The target is a DUF4180 domain-containing protein from Devosia ginsengisoli.

Target sequence: MIVVPVSRLAPGFLDLSTRIAGEVFQKMEQYSRRLVIQGDIAVEVAASKALHDFVYETNRRGHHLFVPDHESLIARLG

Starting nanobody, numbered sequentially along the chain: QVQLQESGGGLVQAGGSLRLSCAASGNIIRLYGFGWYRQAPGKEREFVAAISKSGSIRYADSVKGRFTISRDNAKNTVYLQMNSLKPEDTAVYYCASLYVSYWGQGTQVTVSS

Folding the sequences together gives this model.
């Protein structure tokens, strides 16, 4: 499991038109790695339907995760 | 399990005010950001306001200066104070958690001219 702060991601990661997030997740799956994106992006998620759906579906599947911070990650992992 | 329950909707005259509440079972208000959305008949659901876990806030342009989102973590509740209401604000208002898939059932807000 690899935890990456949102602040360390490439510019445009959260802009789904760049396809960066999808390609990163696909690469992680090829290497059998679980990726956690950690950062408070709630207001970006709320304001963009595409990002909202992507984050929601990522978290619904539950293999890769978006979480706002470490406390939330611990709570999610149980 | 987690449930969200909106309340505070109703009929109000233009220029009036309403306060919506979204009560959550469990501690999800403290752990996640939350948003208010609305859907008028025949239209797609649209973003209204959001508050993040860290307290960052964003509003849709159409409600800035009139609506205020807030939360009370001790009560597990998120609020939407709606002032200077217009007929265009008529919709079912939904509260939703962000990052995870929890939605309320909606509360009707009707603003008469």
């Amino acid at each position: 499991m690899i935890v990456v702060p949102v602040s360390r991601l490439a510019p445009g990661f959260l802009d789904l038109s760049t396809r960066i997030a999808g390609e990163v997740f696909q690469k992680m799956e090829q290497y059998s790695r679980r990726l956690v994106i950690q950062g408070d992006i709630a207001v970006e998620v709320a304001a963009s339907k595409a990002l909202h759906d992507f984050v929601y579906e990522t978290n619904r599947r539950g293999h890769h995760l978006f979480v706002p911070d470490h406390e939330s990650l611990i709570a999610r992992l149980g | 399990q987690v449930q969200l329950q909106e309340s505070g909707g109703g009929l109000v005259q233009a220029g009036g005010s309403l306060r919506l509440s979204c009560a959550a079972s469990g501690n999800i208000i403290r752990l996640y950001g939350f948003g208010w959305y609305r859907q008028a008949p025949g239209k797609e659901r649209e973003f209204v306001a959001a508050i993040s876990k860290s307290g960052s806030i964003r509003y849709a342009d159409s409600v800035k200066g009139r609506f205020t989102i807030s939360r009370d973590n001790a009560k597990n509740t998120v609020y939407l104070q709606m002032n200077s209401l217009k007929p265009e604000d008529t919709a079912v208002y939904y509260c939703a958690s962000l990052y995870v898939s929890y939605w309320g059932q909606g509360t009707q807000v009707t603003v008469s001219s």

Every structure and binding outcome here is a computer prediction rather than a measurement.

## Mutant 1: L31I/L98I

The binder's L31, in CDR1, rests against target E71 and makes a backbone hydrogen bond to S72. Its L98, in CDR3, touches target A42 and A46. Is predicted binding increased, decreased or unchanged by L31I/L98I?

Result: Essentially unchanged, so the starting design stays. I31 has no lasting contact, I98 trades target A46 for V45, and binder K53 loses a salt bridge. A new contact between binder Y32 and target S72 may partly compensate.

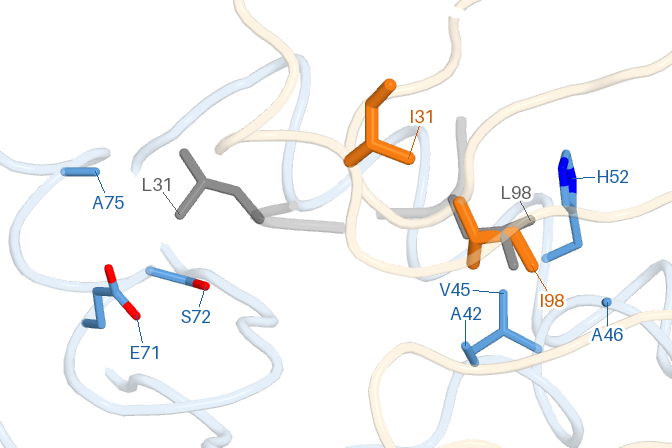
L31I/L98I near target A42, V45, E71 and S72, with old side chains gray, new ones orange and target residues blue. Throughout, dashed lines are the polar contacts of just the one model drawn; the text counts only contacts that most of the models share.

## Mutant 2: S54T/Y99F

In CDR2, S54 hydrogen-bonds to target D40. In CDR3, Y99 nestles among target I41, A42, F66, V67 and P68 and hydrogen-bonds to the backbone of G39, I41 and A42. Does S54T/Y99F weaken predicted binding?

Result: Yes, greatly. The model cannot place this mutant reliably, and either swap could be disturbing hydrogen bonds.

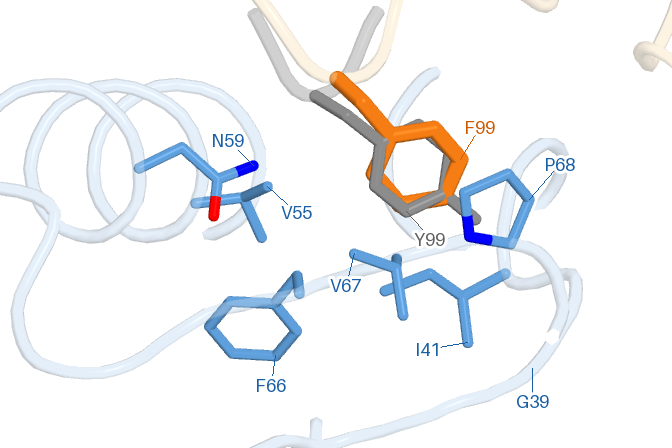
Y99F among target G39, I41, F66 and P68.

## Mutant 3: R58V/Y99N

R58, in CDR2, lies against target V43 and A47, while binder Y99 fills its largely hydrophobic pocket. Is predicted binding lower or higher after R58V/Y99N?

Result: Much lower, with no trustworthy bound structure. Both side chains get shorter, so lost packing is plausible at either site.

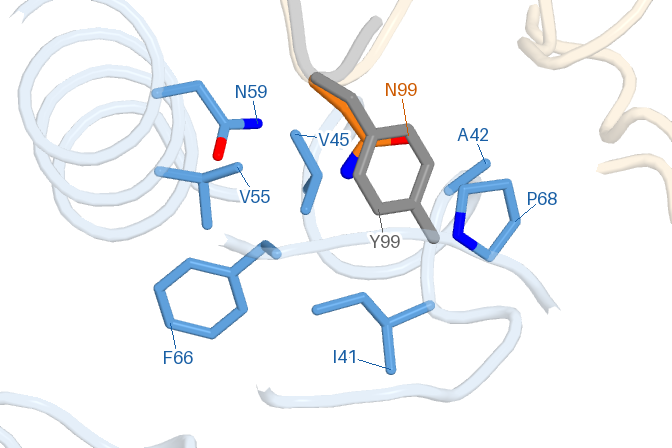
Y99N overlaid on the earlier pose, near target I41, F66 and P68.

## Mutant 4: L31V/S52D

Binder L31 contacts target E71 and S72, and CDR2's S52 hydrogen-bonds to target D40. How does predicted affinity change with L31V/S52D?

Result: It falls sharply, and the binder's placement becomes uncertain. An aspartate beside target D40 would bring two negative charges together, though the valine may also contribute.

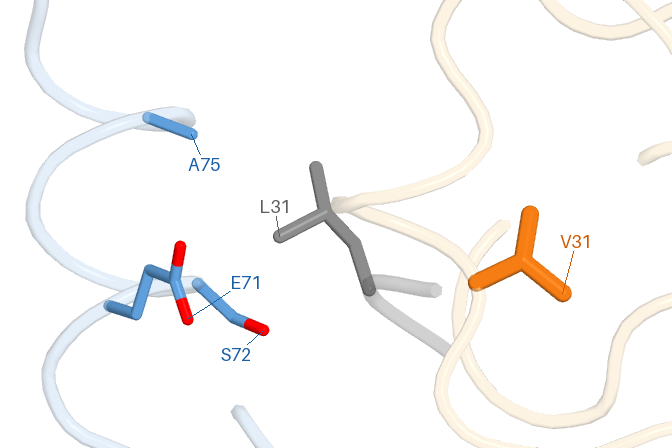
L31V beside target E71, S72 and A75.

## Mutant 5: V100I

V100, in CDR3, makes no consistent contact with the target. Does V100I affect binding?

Result: It seems to: predicted binding improves, making this the best design so far. I100 only grazes target Y56. Its extra carbon may add a little hydrophobic contact, but so light a touch hardly explains the gain.

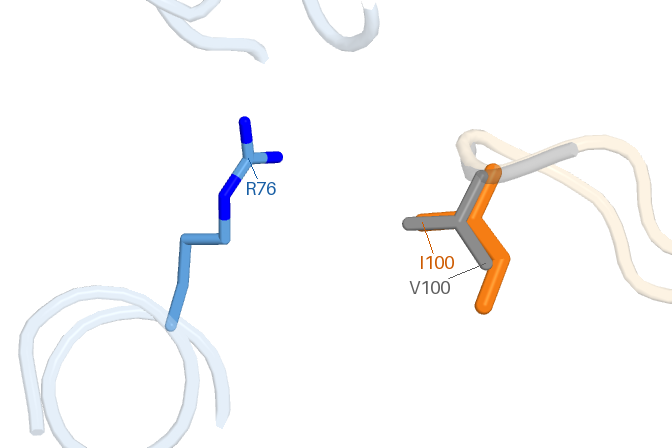
V100I shown with target R76.

## Mutant 6: Y99I

With V100I in place, binder Y99 keeps its pocket contacts and also touches target V55. How does Y99I look for binding?

Result: Poor; predicted binding deteriorates badly, and no convincing complex emerges. Isoleucine is hydrophobic but has neither ring nor hydroxyl, suggesting that greasiness alone cannot satisfy this pocket.

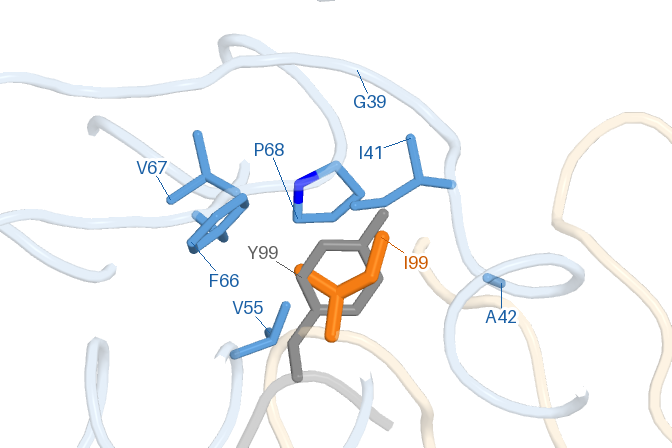
Y99I among target I41, V55, F66 and P68.

## Mutant 7: Y32H/G33R/S101A

In CDR1, Y32 leans on target P68 and G33 skims target A42. In CDR3, S101 meets target Y56. Does Y32H/G33R/S101A leave predicted binding increased, decreased or unchanged?

Result: Greatly decreased, with no dependable pose. Arginine may not fit where glycine sat, but the three effects cannot be separated.

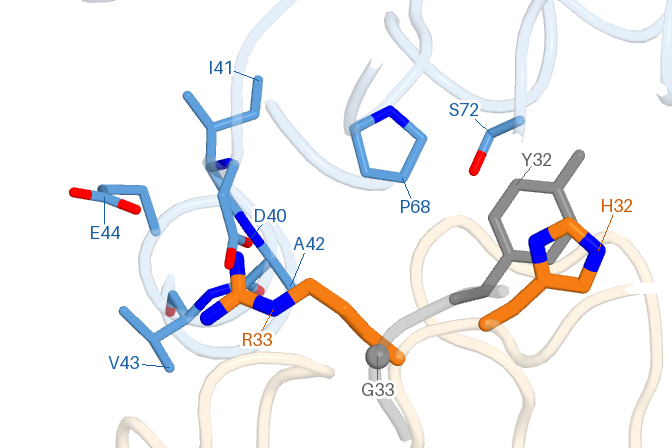
Y32H/G33R overlaid on the earlier pose, near target D40, A42 and P68.

## Mutant 8: Y99Q

Besides packing its ring, binder Y99 hydrogen-bonds to the target backbone at G39, I41 and A42. Does Y99Q make this a weaker binder in the model?

Result: Yes, far weaker, and its position is unresolved. Glutamine can form hydrogen bonds, but probably cannot match tyrosine's reach or broad packing surface.

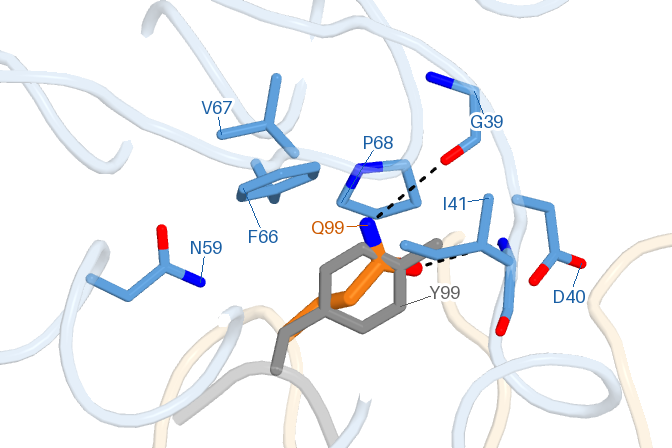
Y99Q near target G39, I41, N59 and F66.

## Mutant 9: L98F/Y99H/I100L

Along CDR3, L98 now touches target A42, V45 and A46, Y99 occupies the pocket, and I100 brushes target Y56. Is modelled binding lower or higher after L98F/Y99H/I100L?

Result: Far lower, without a reliable structure. Histidine's smaller, more polar ring may suit the pocket poorly, although either neighboring swap could also hurt.

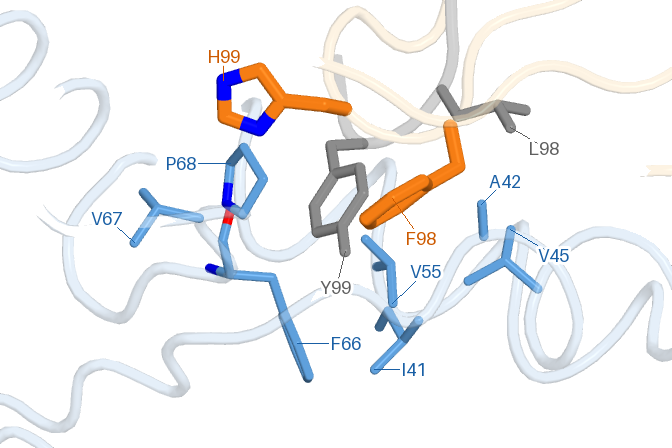
L98F/Y99H near target A42, V45, V55 and F66.

## Mutant 10: L31K/S54Y/S56G

Binder L31 sits against target E71. In CDR2, S54 hydrogen-bonds to target D40 and S56 just reaches target V43. What happens to predicted affinity with L31K/S54Y/S56G?

Result: It drops steeply, and the model finds no clear binding arrangement. One possible cause is that bulky tyrosine cannot reproduce serine's close hydrogen bond to target D40.

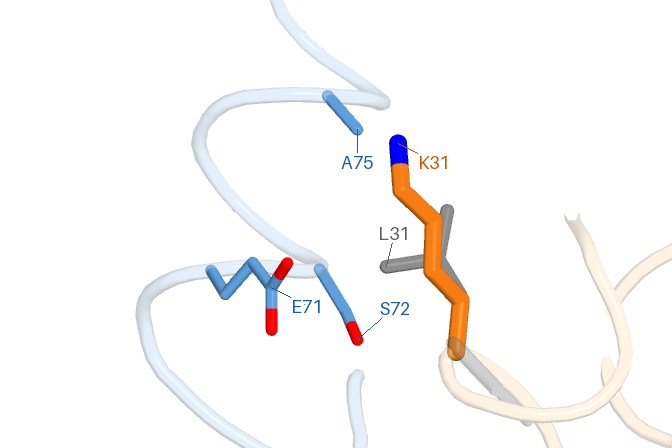
L31K overlaid on the earlier pose, beside target E71, S72 and A75.

## Mutant 11: K53M/I57V/Y99V

In CDR2, K53 forms salt bridges with target D69 and E71, and I57 grazes target V43. Binder Y99 holds the pocket. Does K53M/I57V/Y99V affect binding?

Result: It seems to: predicted binding weakens severely, leaving no credible pose. Methionine cannot form salt bridges and valine lacks tyrosine's ring, so both losses may count.

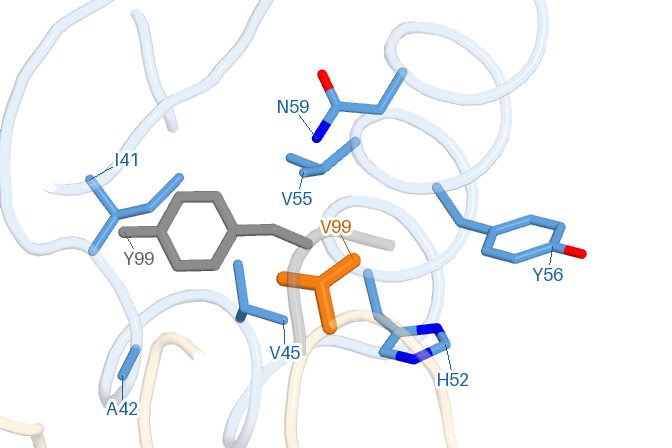
Y99V near target I41, A42, V55 and N59.

## Mutant 12: S101V

The binder's small, polar S101 lies against target Y56. How does S101V look for binding?

Result: Poor; predicted binding is far worse, and the complex is ill-defined. There may be too little room for a branched side chain beside target Y56, or valine may distort CDR3.

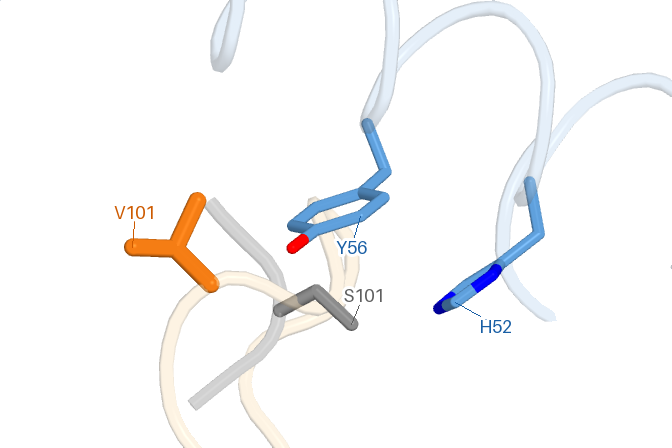
S101V overlaid on the earlier pose, beside target H52 and Y56.

## Mutant 13: Y99F

Binder Y99 offers the pocket both a ring and a hydroxyl, and phenylalanine has the same ring. Is predicted binding increased, decreased or unchanged by Y99F alone?

Result: Decreased, though less than with isoleucine or glutamine. F99 keeps the packing and its backbone hydrogen bond to target N59, but loses the bonds to target G39, I41 and A42. The ring apparently seats the residue, and the hydroxyl adds grip. Mutant 2's larger drop hints that S54T also hurts, although that mutant lacks V100I.

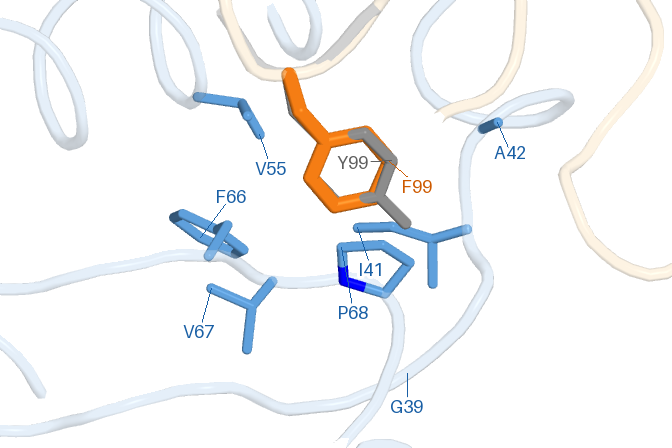
Y99F among target G39, I41, A42 and F66.

## Mutant 14: R58K/S101G

Binder R58 rests on target V43 and A47, and binder S101 on target Y56. Does R58K/S101G weaken predicted binding?

Result: No, it strengthens it, and both swaps join V100I in the best design so far. K58 keeps the same partners, while G101 now only brushes target Y56. Relief of crowding would fit the S101V result, but neither swap is tested alone.

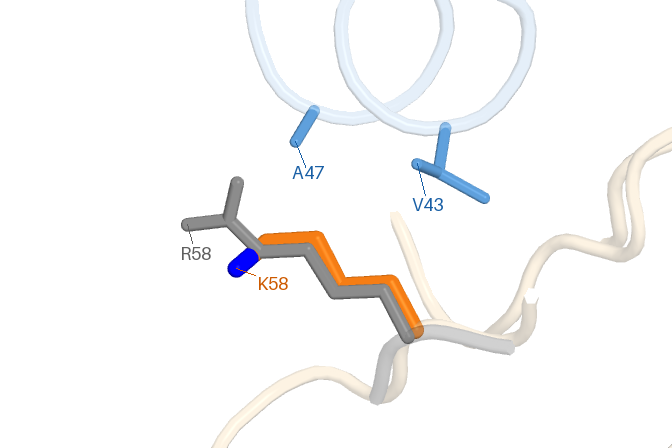
R58K beside target V43 and A47.

## Mutant 15: S56I

CDR2's S56 makes only glancing contact with target V43. Is predicted binding lower or higher after S56I?

Result: Neither; it is essentially the same, and the swap is not kept. I56 does settle against target V43, so an added hydrophobic contact need not bring a gain.

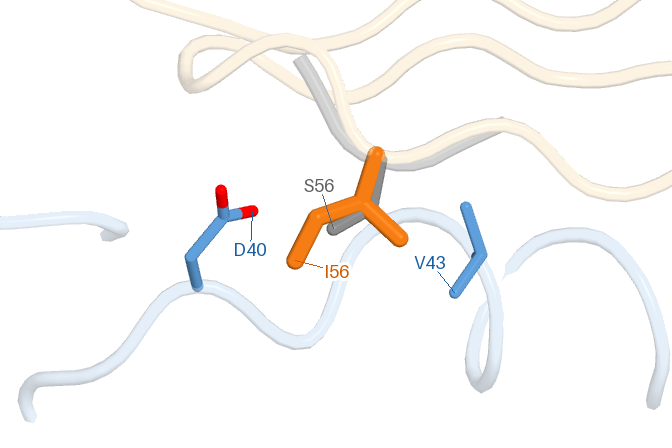
S56I near target D40 and V43.

## Mutant 16: I29F/S56D/L98I

CDR1's I29 has no stable target contact. Binder S56 skims target V43, and binder L98 touches target A42 and A46. How does predicted affinity change with I29F/S56D/L98I?

Result: It rises, and all three swaps enter the best design so far. F29 still lacks a steady partner, D56 presses on target V43, and I98 adds target V45. Elsewhere, binder L31 gains target A75, while binder K53 loses a hydrogen bond to target S72. Closer packing may help, but mutants 1 and 15 make similar contacts without improving, so the cause remains open.

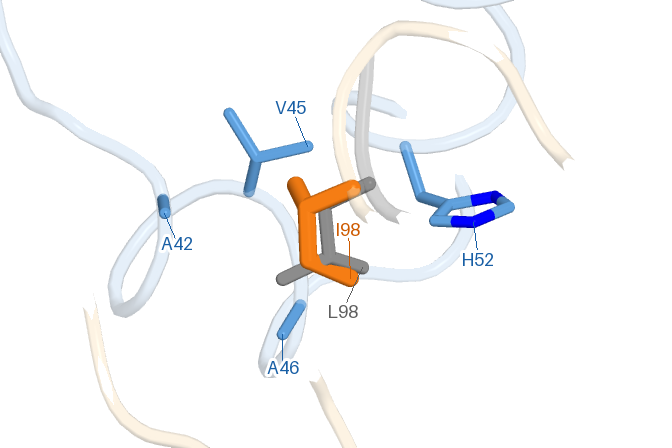
L98I near target A42, V45, A46 and H52.

## Mutant 17: R30S

In the best design so far, CDR1's R30 forms a salt bridge with target E71. Does R30S affect binding?

Result: It seems to: predicted binding weakens, so arginine stays. S30 makes no lasting contact, and binder L31 loses target A75. The charge pair probably helps hold CDR1 against this helix.

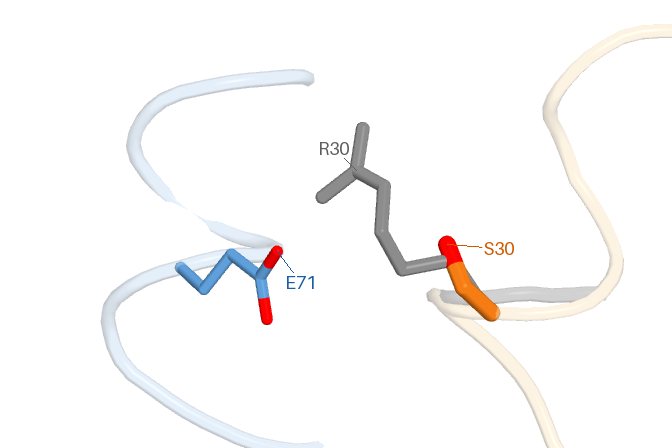
R30S beside target E71.

## What the predictions favor

The best design overall is mutant 16, carrying I29F/S56D/R58K/L98I/V100I/S101G. Its predicted binding is far better than the starting design's, with moderate confidence in the modelled interface.

Final sequence: QVQLQESGGGLVQAGGSLRLSCAASGNIFRLYGFGWYRQAPGKEREFVAAISKSGDIKYADSVKGRFTISRDNAKNTVYLQMNSLKPEDTAVYYCASIYIGYWGQGTQVTVSS

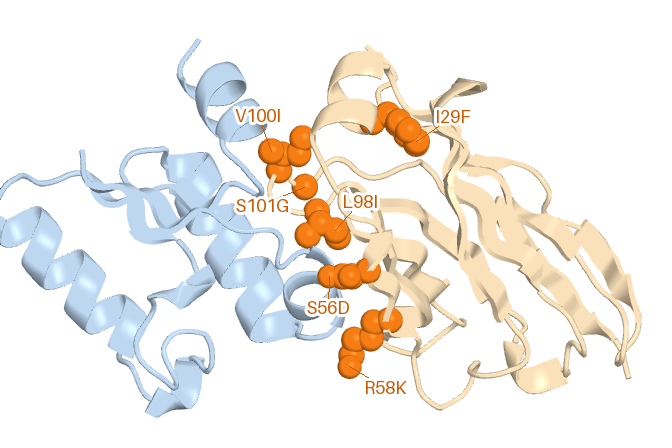
The final complex, with the target pale blue, the binder pale orange and changed side chains as orange spheres.

Above all, the predictions favor tyrosine at binder position 99, with its ring among target I41, A42, V55, F66, V67 and P68 and its hydroxyl bonded to the target backbone. Around it they favor aliphatic side chains, leucine or isoleucine at 98 and isoleucine at 100, followed by a very small residue at 101.

The target's acidic residues appear to want complementary partners: binder R30 and K53 for target E71 and D69, and binder S52 and S54 for target D40. Of these, only R30 is tested alone. Binder L31, Y32, Y37, F47 and K58 supply further packing.

The predictions argue against replacing binder Y99, removing R30's charge or putting valine at 101. More tentatively, since these swaps come with others, they discourage bulk at 33 or 54 and a negative charge at 52.